# Side-chain changes in a nanobody against a gamma-butyrobetaine hydroxylase-like domain

A tryptophan is the lone helical residue in a site otherwise made of strands and loops. The target is a gamma-butyrobetaine hydroxylase-like N-terminal domain-containing protein from Hyphomonadaceae, and the binder is a 125-residue nanobody. All structures, and all verdicts on whether a change helps, harms or preserves binding, come from computation rather than measurement.

Target sequence: MSIHVWPVSLAFSKSKRVLTIKYDDDTEYSIPFSQLRLNSPSAEVQGHGSGPKPPPPVIADTLTIEKADRVGRYAVRLHFSDGHSSGLFTWSYLRELGEKHLN

Starting nanobody: DVQLVESGGGLVQPGGSLRLSCAASGRTFSDYSMGWFRQAPGKEREFVVAITSDGGTNDAVSLEGRFTISRDNAKNTVYLQINSLRPEDTAVYYCASSRTKGLLRLTLADGYDYWGQGTLVTVSS

Folding the sequences together gives this model.
């Protein structure tokens, strides 16, 4: 799988509590911080294999993203204010989340 | 009117780190969004990173997370932390301020009202 449209900027809005990803074709998706936390691609959220899915995390209304670390060329690690930082969000996963959430 | 003065530029080796500072004059610094741009010789001014008055950020993906903005409203100062410096980071770095809180607008130079004089960063090979 190849990425045909690349992200050019990551905008973290604290007032709107969304991550906006702008792409080089001028499209953009905005994903609420709560949705990023609920869908974090980590074992804490997704579980392991075919075992029971963990309970959804409890999301405070004040949840923020404190920082983001680049991991390789295709992903970012998001550090949430509740201490969660084990999910690596690929550009393709972020696009997937953005497409689903627009609807 | 707001006056912006950058500092902290200089000569640095590849792989090193550097922190630039931008001191702002004025009583309303905390109301302004701040941004960093850079301009290499013969190139157009390029967006690096921005921070809104309420702490939201926008950063250029192509810079691979090596550039981090922060602000200290008590000191009327914005910072740019540059890590893993490369020769292509050689440029004059400019601080700018804007009344907008629009993070996407802040990626454009014409979204800024006031500009500093710039500070030169040279990364030797």
């Amino acid at each position: 799988m190849s990425i045909h449209v690349w992200p050019v900027s990551l905008a973290f809005s604290k007032s709107k509590r969304v991550l906006t990803i702008k792409y080089d074709d001028d499209t953009e998706y905005s994903i609420p911080f709560s949705q990023l936390r609920l869908n974090s691609p980590s074992a804490e959220v997704q579980g392991h294999g075919s075992g029971p899915k963990p309970p959804p995390p409890v999301i405070a209304d004040t949840l923020t993203i404190e920082k983001a670390d680049r991991v390789g060329r295709y992903a970012v690690r998001l550090h949430f204010s509740d201490g969660h930082s084990s999910g690596l969000f690929t550009w393709s996963y972020l696009r997937e989340l953005g497409e689903k959430h627009l609807n | 009117d707001v006056q912006l003065v950058e500092s902290g530029g200089g000569l640095v080796q590849p792989g090193g780190s550097l922190r630039l500072s931008c001191a702002a004059s004025g009583r309303t610094f905390s109301d302004y969004s701040m941004g960093w741009f850079r301009q290499a010789p013969g190139k157009e001014r390029e967006f690096v990173v921005a921070i809104t008055s309420d702490g939201g950020t926008n950063d250029a993906v192509s810079l691979e997370g090596r550039f981090t903005i922060s602000r200290d409203n008590a000191k009327n100062t914005v910072y740019l932390q540059i890590n893993s410096l490369r020769p292509e980071d050689t440029a004059v770095y400019y601080c700018a301020s804007s009344r907008t809180k629009g993070l996407l607008r802040l990626t454009l130079a014409d979204g800024y009202d006031y500009w500093g004089q710039g500070t030169l960063v040279t990364v030797s090979s």

Numbering is sequential along each chain, without an antibody scheme. In the starting model, the nanobody's T57, D59 and V61 form backbone hydrogen bonds with the target's F12, L10 and V8, respectively, as paired strands do. V61 also rests against that tryptophan, W91. From CDR3, L103 covers the target's A11 and S13, while L104 meets T20 and K22. Each variant makes one change to the current lead, initially the starting nanobody, and is compared with it.

## G56S

G56S, in CDR2, makes the modelled interaction stronger. Glycine only grazes the target's F12 and K14, whereas serine sits against S13 and hydrogen-bonds to the K14 backbone. A small polar side chain seems well suited to the point where the target's strand becomes a loop. This variant becomes the current lead.

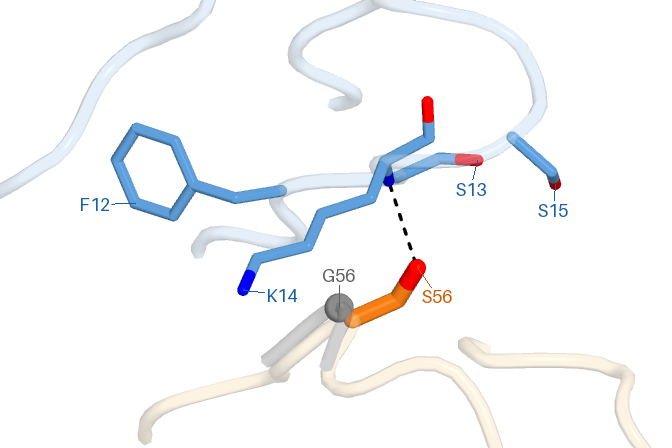
G56S near the target's F12, S13, K14 and S15, with the old side chain gray, the new one orange and target residues blue. Only one of the repeated predictions is pictured each time, with dashes for its possible hydrogen bonds; the text goes by what most predictions agree on, which may be fewer bonds.

## L103Y

The calculation strongly disfavors L103Y, in CDR3. Leucine lies over the target's small A11 and S13 side chains, but the tyrosine variant cannot be placed reliably. A longer, rigid ring may not fit this space, and leucine stays.

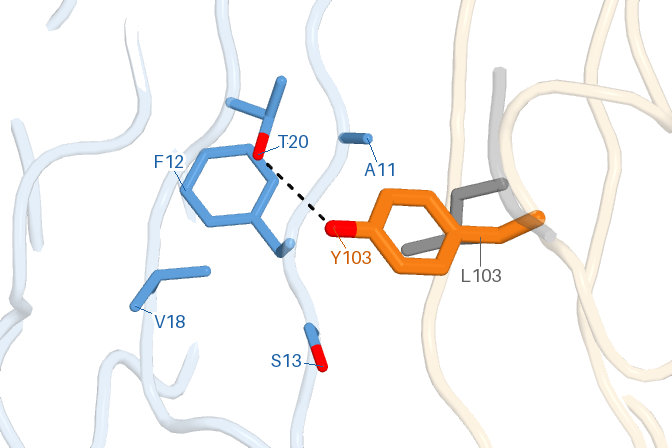
L103Y with the target's A11, F12, S13, V18 and T20.

## N58W

With N58W, in CDR2, the modelled interaction gets much weaker. Asparagine touches the target's A11 and hydrogen-bonds to S9 and the L10 backbone. Tryptophan yields no dependable complex, perhaps because its bulk obstructs the strand pairing on either side.

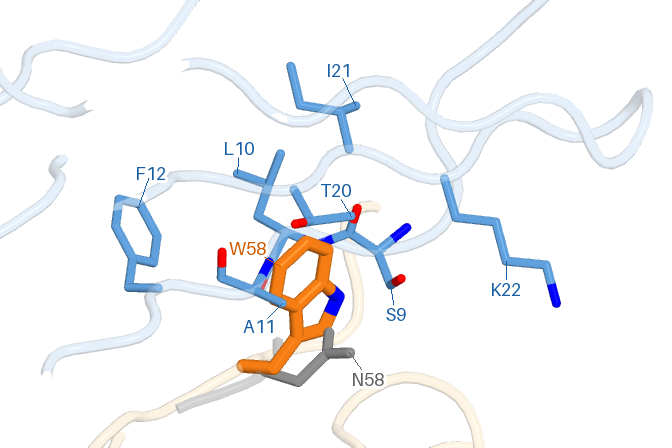
N58W overlaid on the earlier design's pose, with the target's S9 through F12 and T20 through K22.

## T57S

T57S, also in CDR2, is heavily disfavored by the calculation. Threonine pairs with the target's F12 through its backbone, which serine could also do, yet the variant's position is uncertain. The contacts do not explain this, although threonine's branched side chain generally favors an extended strand.

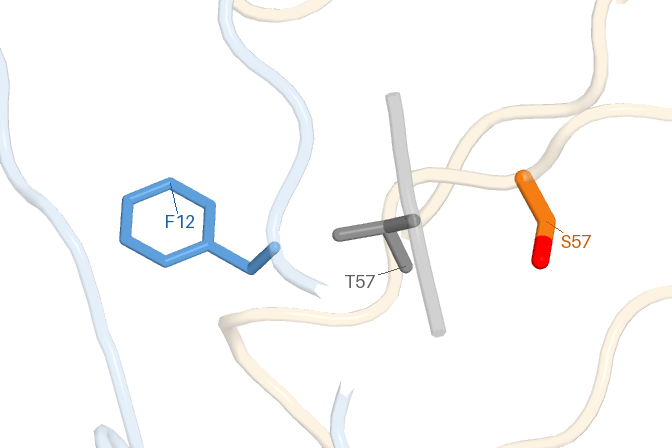
T57S beside the target's F12.

## T57M

Changing the same residue to methionine, T57M, also greatly weakens the modelled interaction. No trustworthy arrangement emerges, so the fate of the bond to the target's F12 is unknown. Both replacements lack threonine's branch next to the backbone, which suggests that local shape matters. T57 is retained.

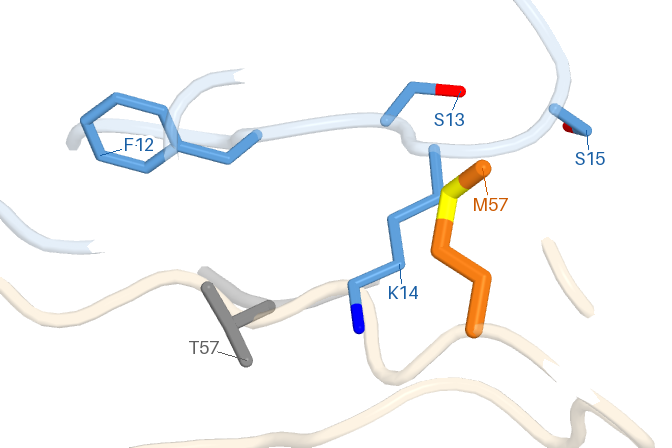
T57M superimposed on the earlier design's pose, near the target's F12 through S15.

## D54F

D54F, in CDR2, leaves the modelled interaction far weaker. Aspartate hydrogen-bonds to S15 in the target's loop, and the phenylalanine variant has no well-defined placement. A nonpolar ring cannot make that bond and may suit this polar loop poorly.

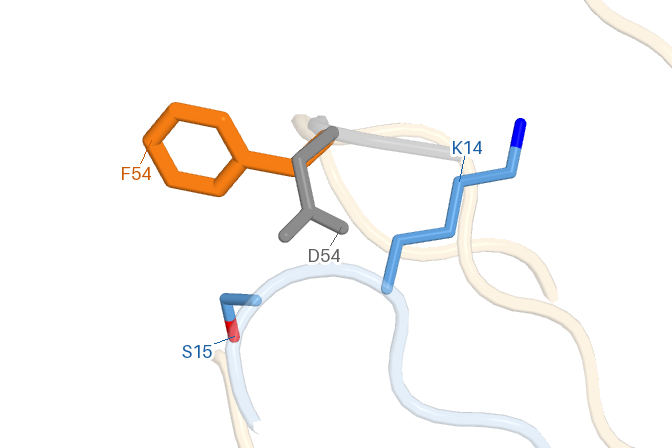
D54F laid onto the earlier design's pose, beside the target's K14 and S15.

## D54N

The calculation also strongly disfavors the conservative D54N. Asparagine could in principle keep aspartate's hydrogen bond to the target's S15, but the complex is not reliably predicted. The negative charge may therefore matter, either near the target's K14 or within CDR2 itself.

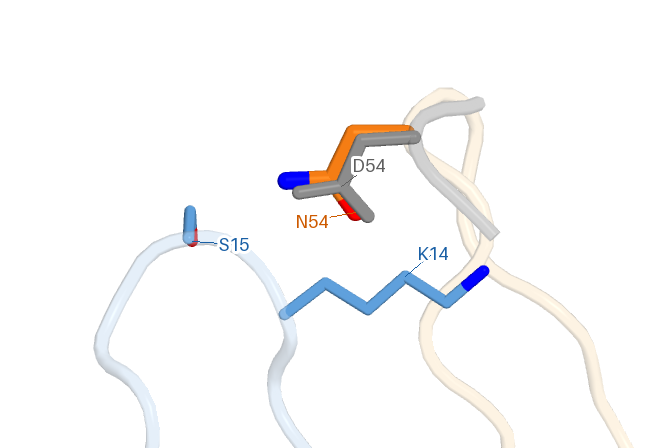
D54N set on the earlier design's pose, with the target's K14 and S15.

## G55W

G55W, at the next CDR2 position, makes the modelled interaction much weaker. Glycine brushes the target's K14, while tryptophan leaves the docking unresolved. So large a ring may crowd the meeting of the two loops.

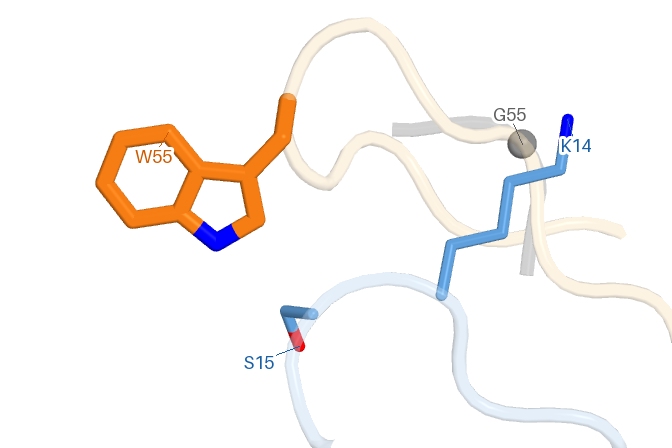
G55W overlaid on the earlier design's pose, near the target's K14 and S15.

## D54G

Removing the side chain with D54G is strongly disfavored by the calculation. The group that bonds to the target's S15 is gone, and no credible binding geometry remains. Since glycine adds no bulk, crowding alone cannot account for this position's sensitivity.

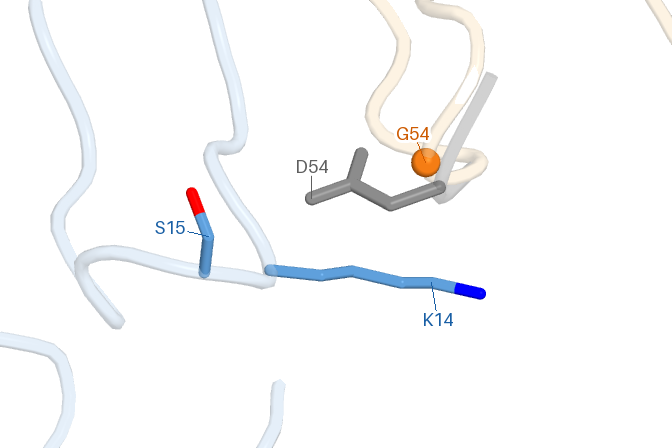
D54G superimposed on the earlier design's pose, with the target's K14 and S15.

## S56F

The modelled interaction becomes far weaker with S56F. Serine fits against the target's S13 and bonds to the K14 backbone, whereas the phenylalanine variant lacks a reliable position. The ring has no hydroxyl and is probably too large here. Serine is kept.

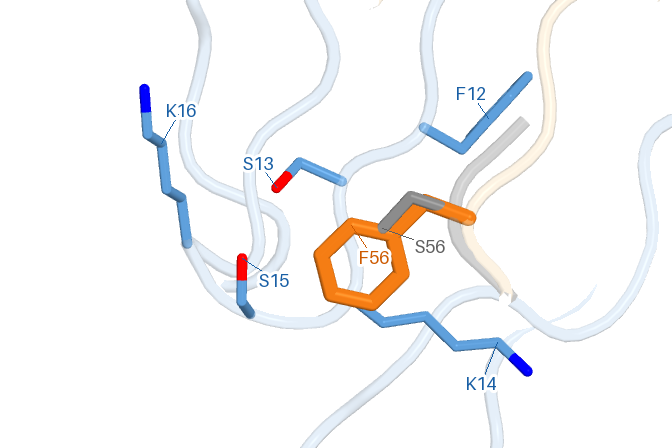
S56F laid onto the earlier design's pose, with the target's F12 through K16.

## T107N

The calculation favors T107N, in CDR3. Threonine skims the target's S9, and asparagine lightly touches both S9 and K22. Elsewhere, the nanobody's framework E64 comes against the target's R70, while N58 loses its hydrogen bond to S9. The faint local contacts do not explain the gain, which may reflect a small shift across the interface. The current lead now carries G56S and T107N.

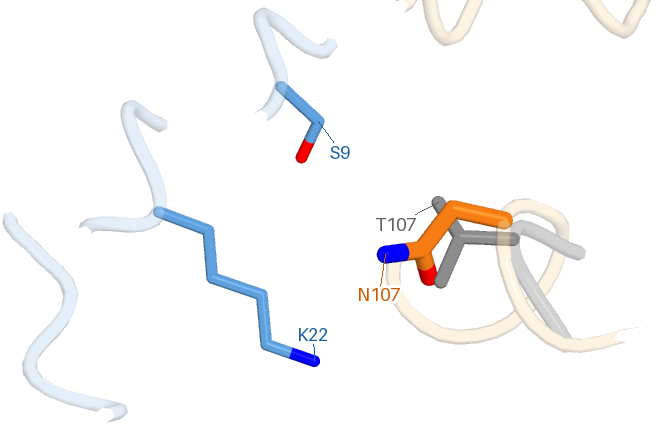
T107N with the target's S9 and K22.

## D54K

D54K greatly weakens the modelled interaction. In the current lead, aspartate only grazes the target's K14 and S15, yet lysine leaves the complex poorly defined. Repulsion from K14 is plausible. Every replacement tried here removes the negative charge, which may matter more than the bond to S15.

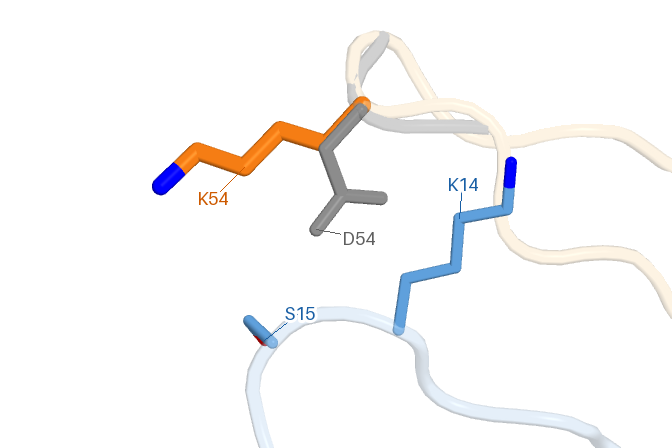
D54K set on the earlier design's pose, beside the target's K14 and S15.

## G55D

G55D leaves the modelled interaction essentially unchanged. Aspartate rests against the target's K14, which glycine hardly reaches, and the nanobody's D54 regains its hydrogen bond to S15. However, E64 loses contact with the target's R70, so gains and losses may cancel. Position 55 tolerates this modest side chain, but the current lead keeps glycine.

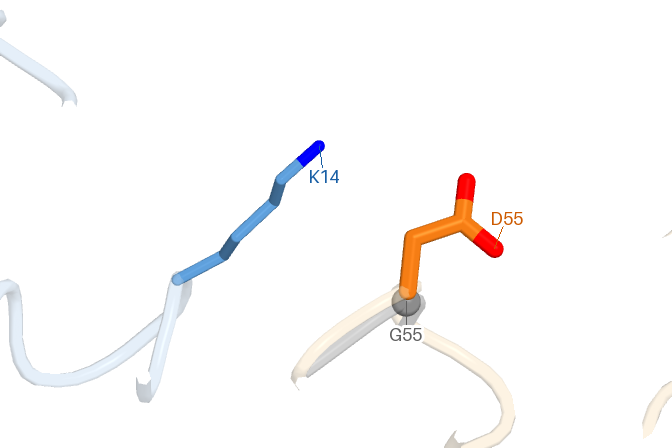
G55D next to the target's K14.

## N58D

N58D is heavily disfavored by the calculation. In the current lead, asparagine lies against the target's A11, and the similarly sized aspartate gives no dependable complex. A charge may be costly beside the paired strands. Together with N58W, this suggests that the position prefers a compact, neutral residue.

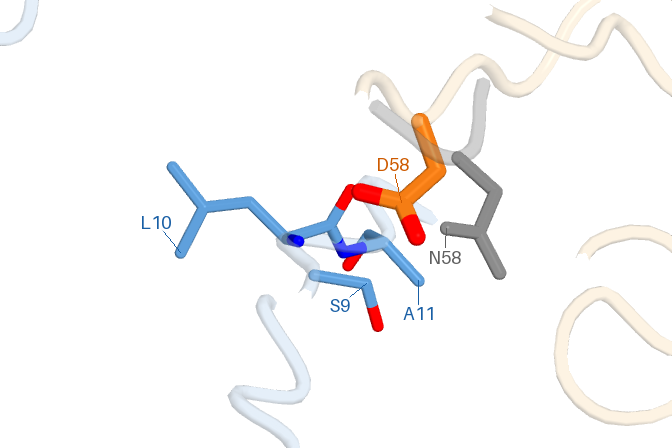
N58D overlaid on the earlier design's pose, with the target's S9, L10 and A11.

## N107D

With N107D, the modelled interaction gets weaker. Asparagine only lightly touches the target's S9 and K22, while aspartate presses against K22 and forms a salt bridge with it. The contacts do not account for the decline, though the cost of stripping water from the charges may outweigh their attraction. Asparagine stays.

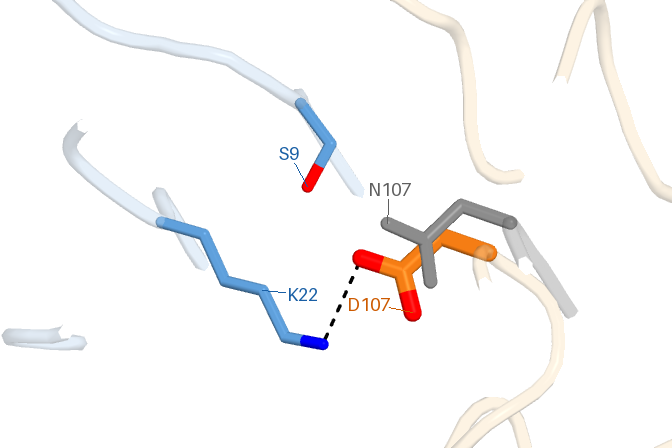
N107D with the target's S9 and K22.

## S56G

The calculation disfavors S56G, which restores the starting residue. Serine's contact with the target's S13 and its bond to the K14 backbone give way to glancing contacts with F12 and K14. The nanobody's E64 also parts from the target's R70. Serine thus appears useful with or without N107, and is retained.

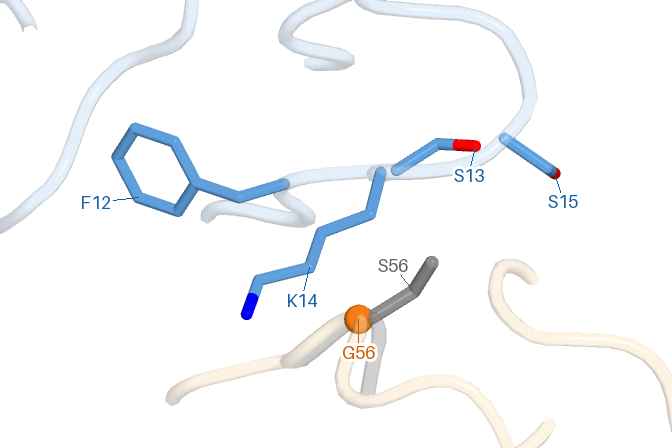
S56G near the target's F12 through S15.

## D59Q

D59Q, in CDR2, strengthens the modelled interaction. Glutamine keeps aspartate's backbone pairing with the target's L10, lies against L10 and F12, and hydrogen-bonds to the A68 backbone. Its longer, neutral side chain probably suits these nonpolar neighbors while reaching another strand with its amide. Elsewhere, the nanobody's N107 settles against the target's S9, and V61 loses its backbone hydrogen bond to R70. The change is carried forward.

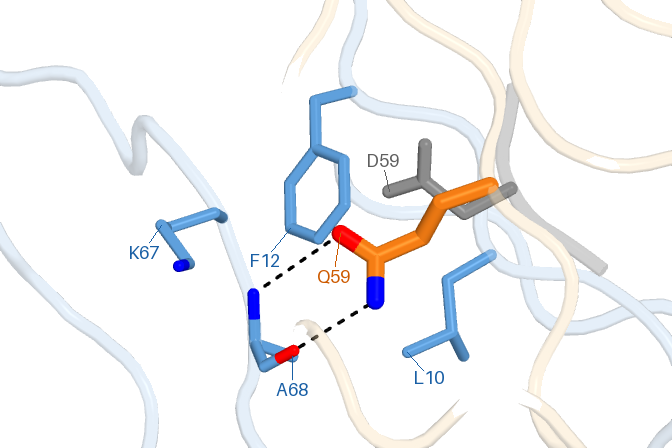
D59Q with the target's L10, F12, K67 and A68.

## The resulting design

The best design combines G56S, D59Q and T107N. Its modelled interaction is much stronger than that of the starting nanobody, and its interface is predicted with confidence.

Final nanobody: DVQLVESGGGLVQPGGSLRLSCAASGRTFSDYSMGWFRQAPGKEREFVVAITSDGSTNQAVSLEGRFTISRDNAKNTVYLQINSLRPEDTAVYYCASSRTKGLLRLNLADGYDYWGQGTLVTVSS

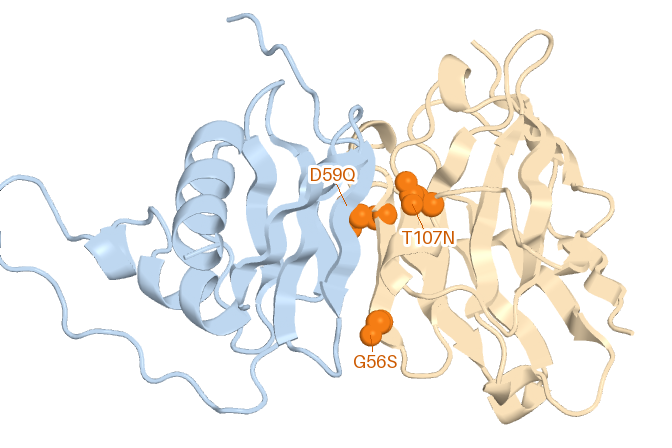
The whole final complex, with the target pale blue, the nanobody pale orange and side chains that differ from the start as orange spheres.

## What the predictions favor against this target

The predictions favor a binder that pairs its backbone with the target's V8, L10 and F12, here through V61, Q59 and T57. Along this stretch they prefer branched threonine at 57, compact neutral asparagine at 58, and glutamine at 59 to reach the target's A68. Facing the target's K14 and S15 loop, they favor aspartate at 54, glycine or aspartate at 55, and small, hydrogen-bonding serine at 56.

In CDR3, leucine at 103 suits the target's A11 and S13. Neutral asparagine is preferred at 107, where it hydrogen-bonds to the target's K22 in the final model. Other contacts in that model are untested by any change: V61 covers the target's P7 through L10 and W91, E64 forms a salt bridge with R70, G65 makes a backbone hydrogen bond to K67, and L104 rests against T20.

The calculations disfavor the aromatic residues tried at binder positions 54, 55, 56, 58 and 103, and aspartate at 58 or 107, even where it makes a salt bridge. They also argue against replacing D54 or T57, since even the closest substitutes make the modelled interaction much weaker.